Q: The target is a bacterial peptidase M17 leucyl aminopeptidase N-terminal domain-containing protein: MLQLILTSLPYDRIPAQAVVSTFFKDVRPLQGTSALIDWRLNGRLSRLILDHRISGEYLETLMVPLNGRLRAKELLLFGLGSLSEWNEKRLGSLLESIISKSSGMRYRQIVFSFEDLAKDFMEWRNYLRELVVHLYPLAEERDISFVCRENDKWIAETRRRNMDLGVDVQIDYDF

The starting design is a 66-residue minibinder: MTPEEIKERVLDVIPNAVPLDEEVDEDSNEIEVTFAILDDDGDEEFRLDAFADIEDDLDEIFRIIR

Folding the sequences together gives this model.
């Protein structure tokens, strides 16, 4: 059974083993959740980019111990490649990479938000279906739970509507 | 921070990591240690580069998962 927690807590305040964030190789400065995280890290992510340690190539991955600078213990940071190439197919491959890396790291709870990634080209219901399709196999094989940080509007819409997600899913809400 | 300290901290987080190589760059004040991450069969699944500043007294290690 897939366990999915929806929350609107600020991203830097969600306790978990890992938070996931992303950045495009051709969008500067950092935006969205990665900008918030970088601010908490005193610009360390921006410095790594300037030093060419990371570039944002599609699916390039960095893991950063957070050591109390956020409530989560670790950051998994993914490159998204070029903004102009971002689409639903690439979102699906990103989810598979997040799952693969989280499995390899033995995480039992991870946090992600696709608000910045999907809101301009995907309806919330389709986003949830994509999410569930990719997460369900991992939840069957591992003792792992998933926390999705989304804004209050999308969470309220999910609660109000009877959504068919196509698999055995338990959705909990944390406000 | 030393290469040995990086190895200890990575193994605490990722017990299936195997150190492969290390590089100390005093000009950039950085240490980098490369690991293979093994699957349950003992085969390399992916590689990780852990790096930190030489003079960093904080427990901050940046890792690149390849």
């Amino acid at each position: 059974m897939l366990q999915l927690i929806l929350t609107s807590l600020p991203y830097d305040r969600i306790p978990a083993q890992a938070v996931v964030s992303t950045f495009f190789k051709d969008v500067r400065p950092l935006q969205g959740t990665s900008a918030l995280i970088d601010w908490r890290l005193n610009g360390r992510l921006s410095r790594l980019i300037l030093d060419h340690r990371i570039s944002g190539e599609y699916l390039e991955t960095l893991m950063v111990p957070l050591n109390g600078r956020l409530r989560a213990k670790e950051l998994l940071l993914f490159g998204l490649g070029s903004l102009s190439e971002w689409n639903e197919k690439r979102l699906g491959s990103l989810l598979e990479s997040i799952i693969s890396k989280s499995s390899g790291m033995r995480y039992r709870q991870i946090v992600f938000s696709f608000e910045d990634l999907a809101k301009d080209f995907m309806e919330w219901r389709n986003y949830l279906r994509e999410l569930v399709v990719h997460l369900y196999p991992l939840a069957e094989e591992r003792d792992i739970s998933f926390v999705c940080r989304e804004n209050d509007k999308w969470i309220a819409e999910t609660r109000r509507r009877n959504m068919d997600l196509g698999v055995d899913v338990q959705i909990d809400y944390d406000f | 921070m030393t290469p040995e300290e990086i190895k200890e901290r990575v193994l605490d987080v990722i017990p299936n990591a195997v150190p492969l190589d290390e590089e100390v760059d005093e000009d950039s004040n950085e240490i980098e240690v490369t690991f293979a991450i093994l699957d349950d069969d003992g085969d390399e699944e992916f590689r990780l580069d852990a790096f930190a500043d030489i003079e960093d007294d904080l427990d901050e290690i940046f890792r690149i998962i390849r």

How does it sit?

A: Its fourth strand pairs with the target's strand at T61 and M63. Binder F51, F62 and I64 cover a hydrophobic patch around target L48 and L62, while acidic side chains meet target R44, R53, R69 and R106. Every structure and binding outcome here is computed, and none is measured.

Q: If D40V+E60L+I65V were made in the binder, would you expect stronger or weaker binding?

A: Neither; predicted binding is comparable. Salt bridges to target R44, R69 and R106 go, as does I65's hold on target T61 and K101. Binder E45 picks up R106, which may partly compensate. The starting design remains the parent sequence.

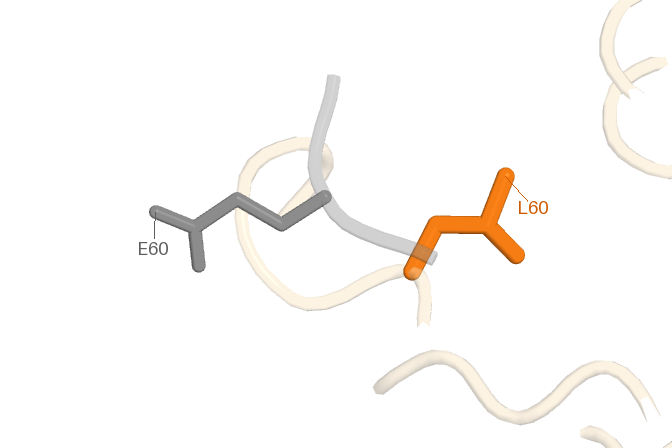
E60L, with the old binder overlaid on the new pose and no target residue near enough to draw; close-ups show old side chains in gray, new ones in orange and target residues in blue. Only one of the repeated predictions is pictured each time, with dashes for its possible hydrogen bonds; the text follows the consensus of the predictions, so the two can differ.

Q: Would E60Y+I61Y disrupt binding?

A: No, predicted binding is greatly enhanced. Y60 trades salt bridges for packing on target P65 and a hydrogen bond from its backbone to target R44. Where I61 only grazed the target, Y61 lies against its L48, R53 and L62, a surface suited to an aromatic ring. The strand also seems to shift, with binder I64 now pairing with target T61 and reaching M105. Either tyrosine may be responsible, and this variant becomes the parent sequence.

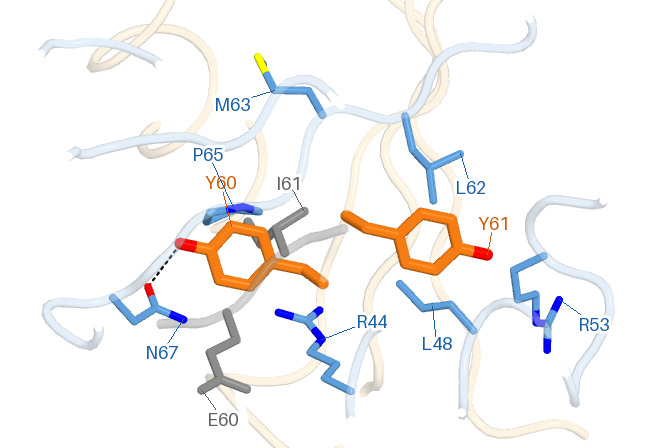
E60Y and I61Y near target R44, L48, R53, L62 and P65.

Q: Does D39N+R63K tend to improve or spoil binding?

A: It seems to do neither in the predictions, so the parent sequence stays. Loop position 39 makes no lasting contact either way. Lysine at 63 keeps arginine's positive charge, its salt bridge to target E60 and its hydrogen bond to target R53's backbone.

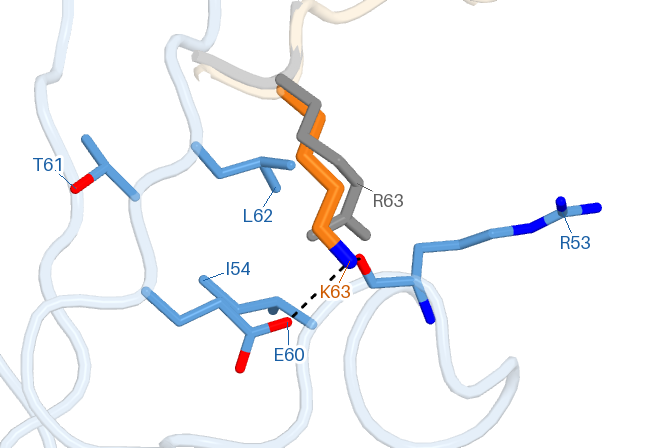
R63K beside target R53, E60 and L62.

Q: Would you call F46L+Y60R+I64L stronger or weaker?

A: Weaker, as predicted, and it is dropped. Both leucines keep their predecessors' contacts, but R60 loses the hydrogen bond to target R44 and the packing on P65. A positive charge beside R44 is a plausible cause, though it is not isolated.

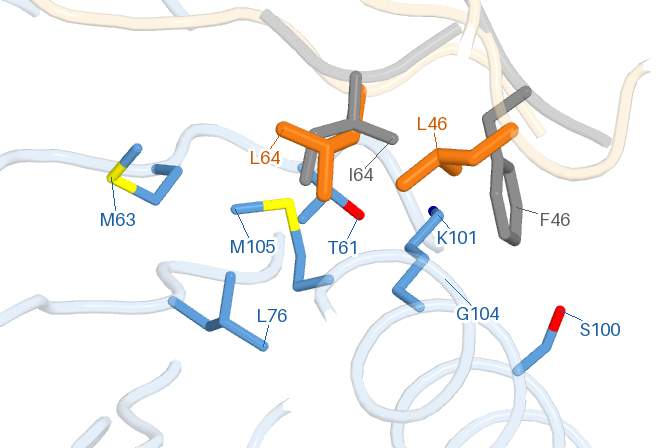
F46L and I64L near target T61, M63, K101, G104 and M105.

Q: Would Y60F disrupt binding?

A: Yes, predicted binding suffers, so tyrosine stays. Phenylalanine keeps the same contacts with target R44 and P65. The hydroxyl apparently matters, but the contacts do not show why.

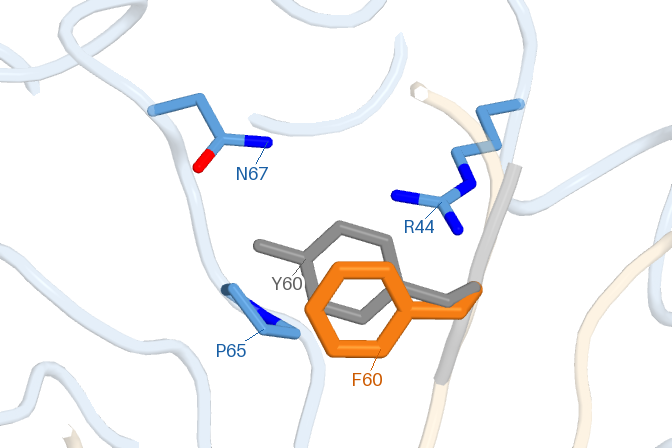
Y60F beside target R44, P65 and N67.

Q: Does R66N improve or spoil binding?

A: It improves predicted binding and joins the parent sequence. The binder's terminal arginine had no stable partner; asparagine brushes target S100 and K101, and binder F62 gains packing on target M105. Removing a positive charge near K101 may help this end settle.

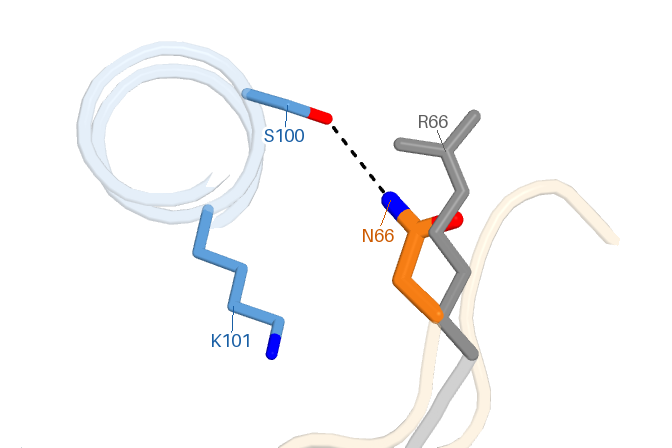
R66N beside target S100 and K101.

Q: With F46L+L48V+I64L, is binding stronger or weaker?

A: Stronger in the predictions, and all three enter the parent sequence. On the binder's third strand, L46 touches target M105 as well as G104, and neighboring E45 gains contacts with target S103 and G104. V48 loses a faint touch on M105, while L64 keeps isoleucine's contacts. No substitution earns sole credit, but the leucines' presence here adds suspicion to Y60R in the earlier variant.

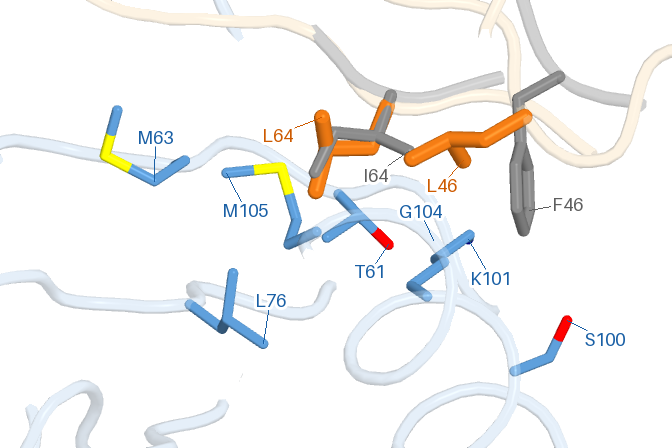
F46L and I64L among target T61, K101, G104 and M105.

Q: Would L38Q+Y60G+L64N disrupt binding?

A: Yes, predicted binding is severely disrupted, and the variant is discarded. No reliable pose emerges, so new contacts cannot be read. In the parent sequence, L38's backbone bonds to target R106, Y60 rests on target P65, and L64 packs against target T61, K101 and M105. Losing a ring and two hydrophobic side chains together probably costs too much.

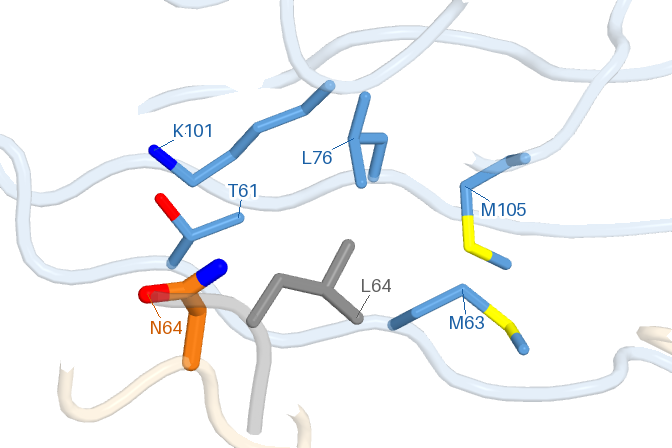
L64N near target T61, M63, L76, K101 and M105.

Q: Does L58G+F62Y tend to help or hurt?

A: It tends to hurt predicted binding and is not kept. Loop residue L58 had only skimmed the target. Y62 preserves backbone pairing with target M63, but its ring leaves target M105 for P65, perhaps because a hydroxyl fits poorly between the methionines.

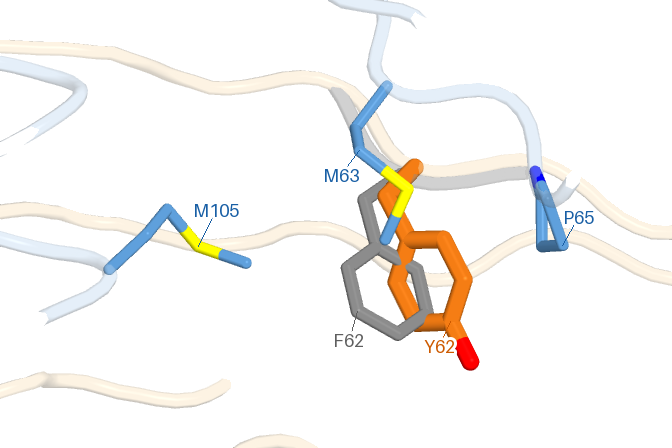
F62Y beside target M63, P65 and M105.

Q: Would D43N make a stronger or weaker binder?

A: Neither, by prediction. This loop position has no persistent target contact with either side chain, so its charge seems unimportant. The parent sequence stands.

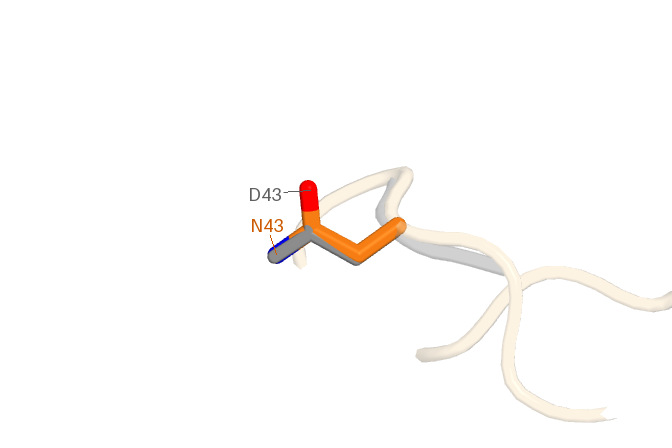
D43N, with no target residue near enough to draw.

Q: Would E45D+N66K disrupt binding?

A: Yes, modelled binding weakens, so neither is adopted. The shorter D45 keeps the salt bridge to target R106 but no longer reaches S103 or G104. K66 loses asparagine's hydrogen bond to target S100 and puts a like charge beside K101. Both could contribute.

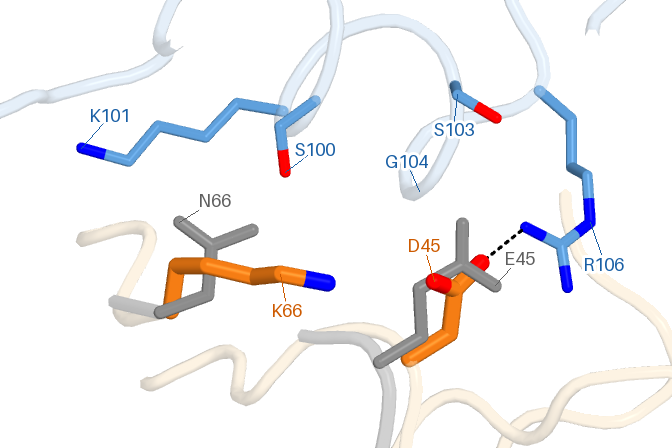
E45D and N66K near target S100, K101, S103, G104 and R106.

Q: Does L58G alone improve or spoil binding?

A: Neither, in the predictions, and leucine stays. Both residues sit at the fringe of target R44 and N67. This points to F62Y as the cause of the earlier pair's decline.

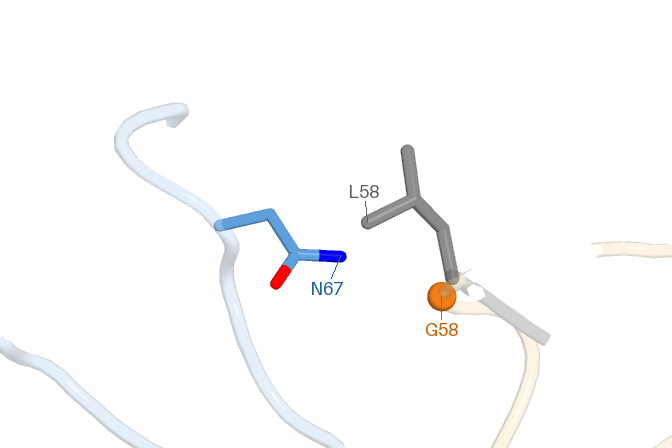
L58G near target N67.

Q: Would L64M bind more strongly or more weakly?

A: Much more weakly, as computed, so it is rejected. Methionine keeps leucine's contacts and extends to target L76, but binder L46 and F62 both lose target M105, and binder N66 loses its bond to target S100. The longer side chain seems to unseat its neighbors.

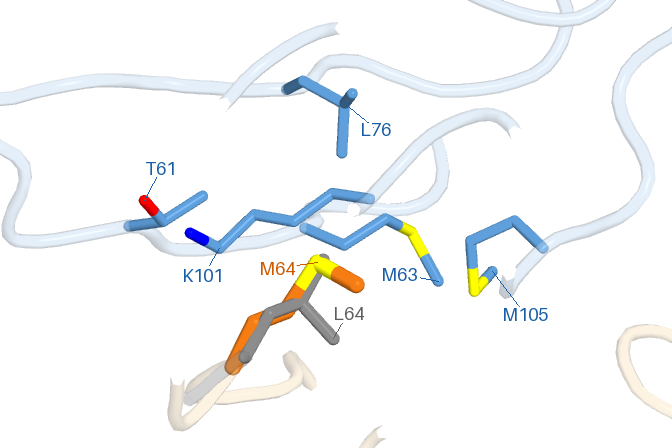
L64M among target T61, L76, K101 and M105.

Q: Would L64Y disrupt binding?

A: Yes, predicted binding falls sharply, and L64 remains. The ring adds contacts with target L62, M63 and L76, yet binder E45 loses target S103 and G104, and binder L46 loses target M105. Again, reaching farther at this position appears to cost the surrounding fit.

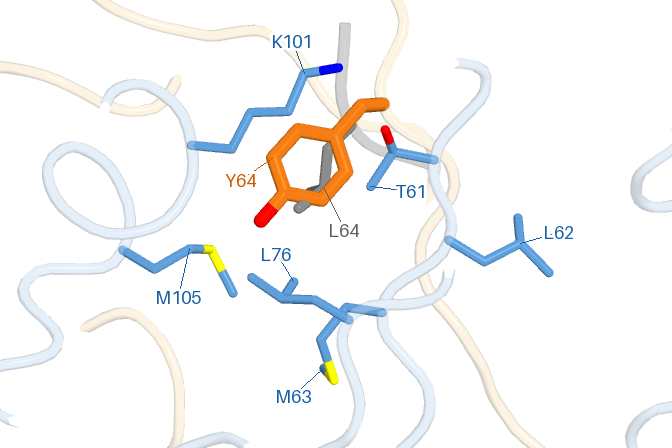
L64Y among target T61, L62, M63, L76 and M105.

Q: Does E30N+I37M+L46F improve or spoil binding?

A: It badly spoils predicted binding and is set aside. N30 gives up the salt bridge to target R53, M37 stays peripheral, and F46 adds target K101. Binder L38 loses target R106, and binder E45 loses target S103 and G104. Added bulk may displace this edge, but the blame cannot be divided.

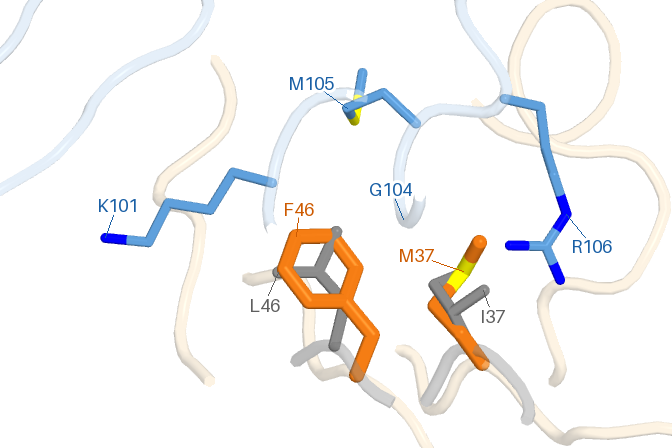
I37M and L46F near target K101, G104, M105 and R106.

Q: Is L46Y+Y61Q+N66D a stronger or weaker binder?

A: Far weaker, by prediction, leaving the parent sequence unchanged. Y46 swaps packing on target M105 for a hydrogen bond to its backbone, Q61 loses target R53, and D66 trades the bond to target S100 for a salt bridge with K101. Binder L38 and E45 lose the same contacts as in the previous variant. The new polar interactions apparently cannot offset these losses.

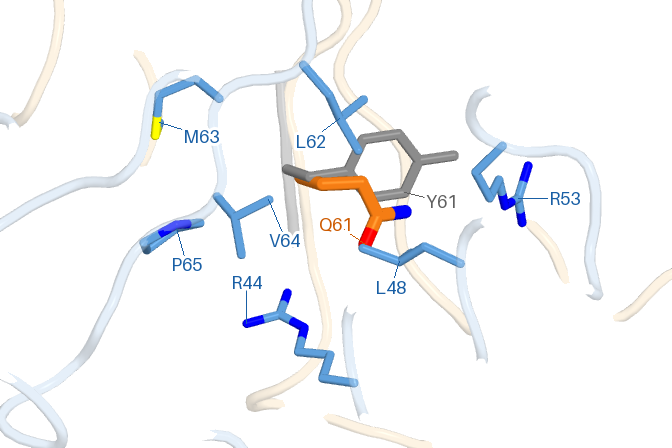
Y61Q near target L48, R53 and L62.

Q: Would N16Y+E45R disrupt binding?

A: Yes, predicted binding declines, and the pair is not kept. Loop residue 16, previously marginal, now lies against target R106 and bonds to M105's backbone. R45 keeps target S103 but loses G104 and the R106 salt bridge, and binder F62 slips off target M105. Charge reversal beside R106 is a likely contributor.

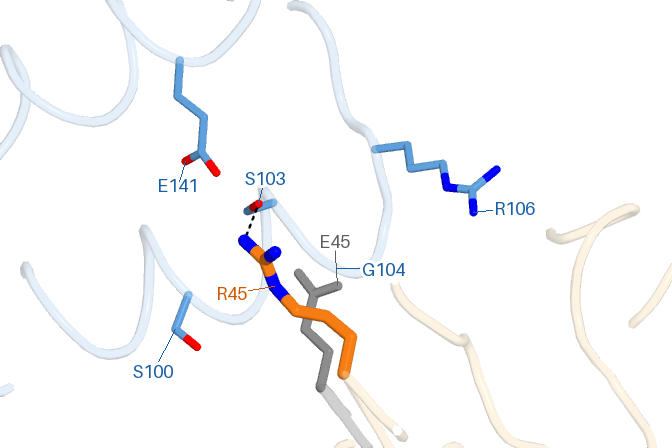
E45R near target S103, G104 and R106.

Q: Which design is best overall?

A: The one carrying F46L+L48V+E60Y+I61Y+I64L+R66N, with a confidently modelled interface and far better predicted binding than the start: MTPEEIKERVLDVIPNAVPLDEEVDEDSNEIEVTFAILDDDGDEELRVDAFADIEDDLDYYFRLIN

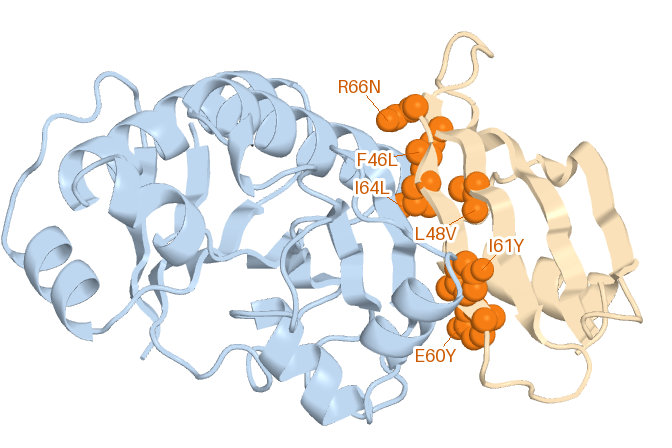
The final complex, with the target pale blue, the binder pale orange and side chains that differ from the start as orange spheres.

Q: What does this target want from a binder?

A: The predictions favor a strand whose positions 62 and 64 pair with target M63 and T61. Along it, they favor tyrosine at 60 against target P65, tyrosine at 61 over target L48, R53 and L62, and arginine or lysine at 63 facing target E60. Binder F62, L64 and L46 gather around target M105, with E45 reaching target S103 and R106, and N66 bonding to target S100. Acidic binder residues 30 and 59 meet target R53 and R44, while loop positions 39, 43 and 58 appear tolerant.

They disfavor methionine or tyrosine at 64, removing the hydroxyl at 60 and probably adding one at 62. On less direct evidence, they also disfavor rings at 46 and positive charges at 45, 60 or 66, which face basic target residues.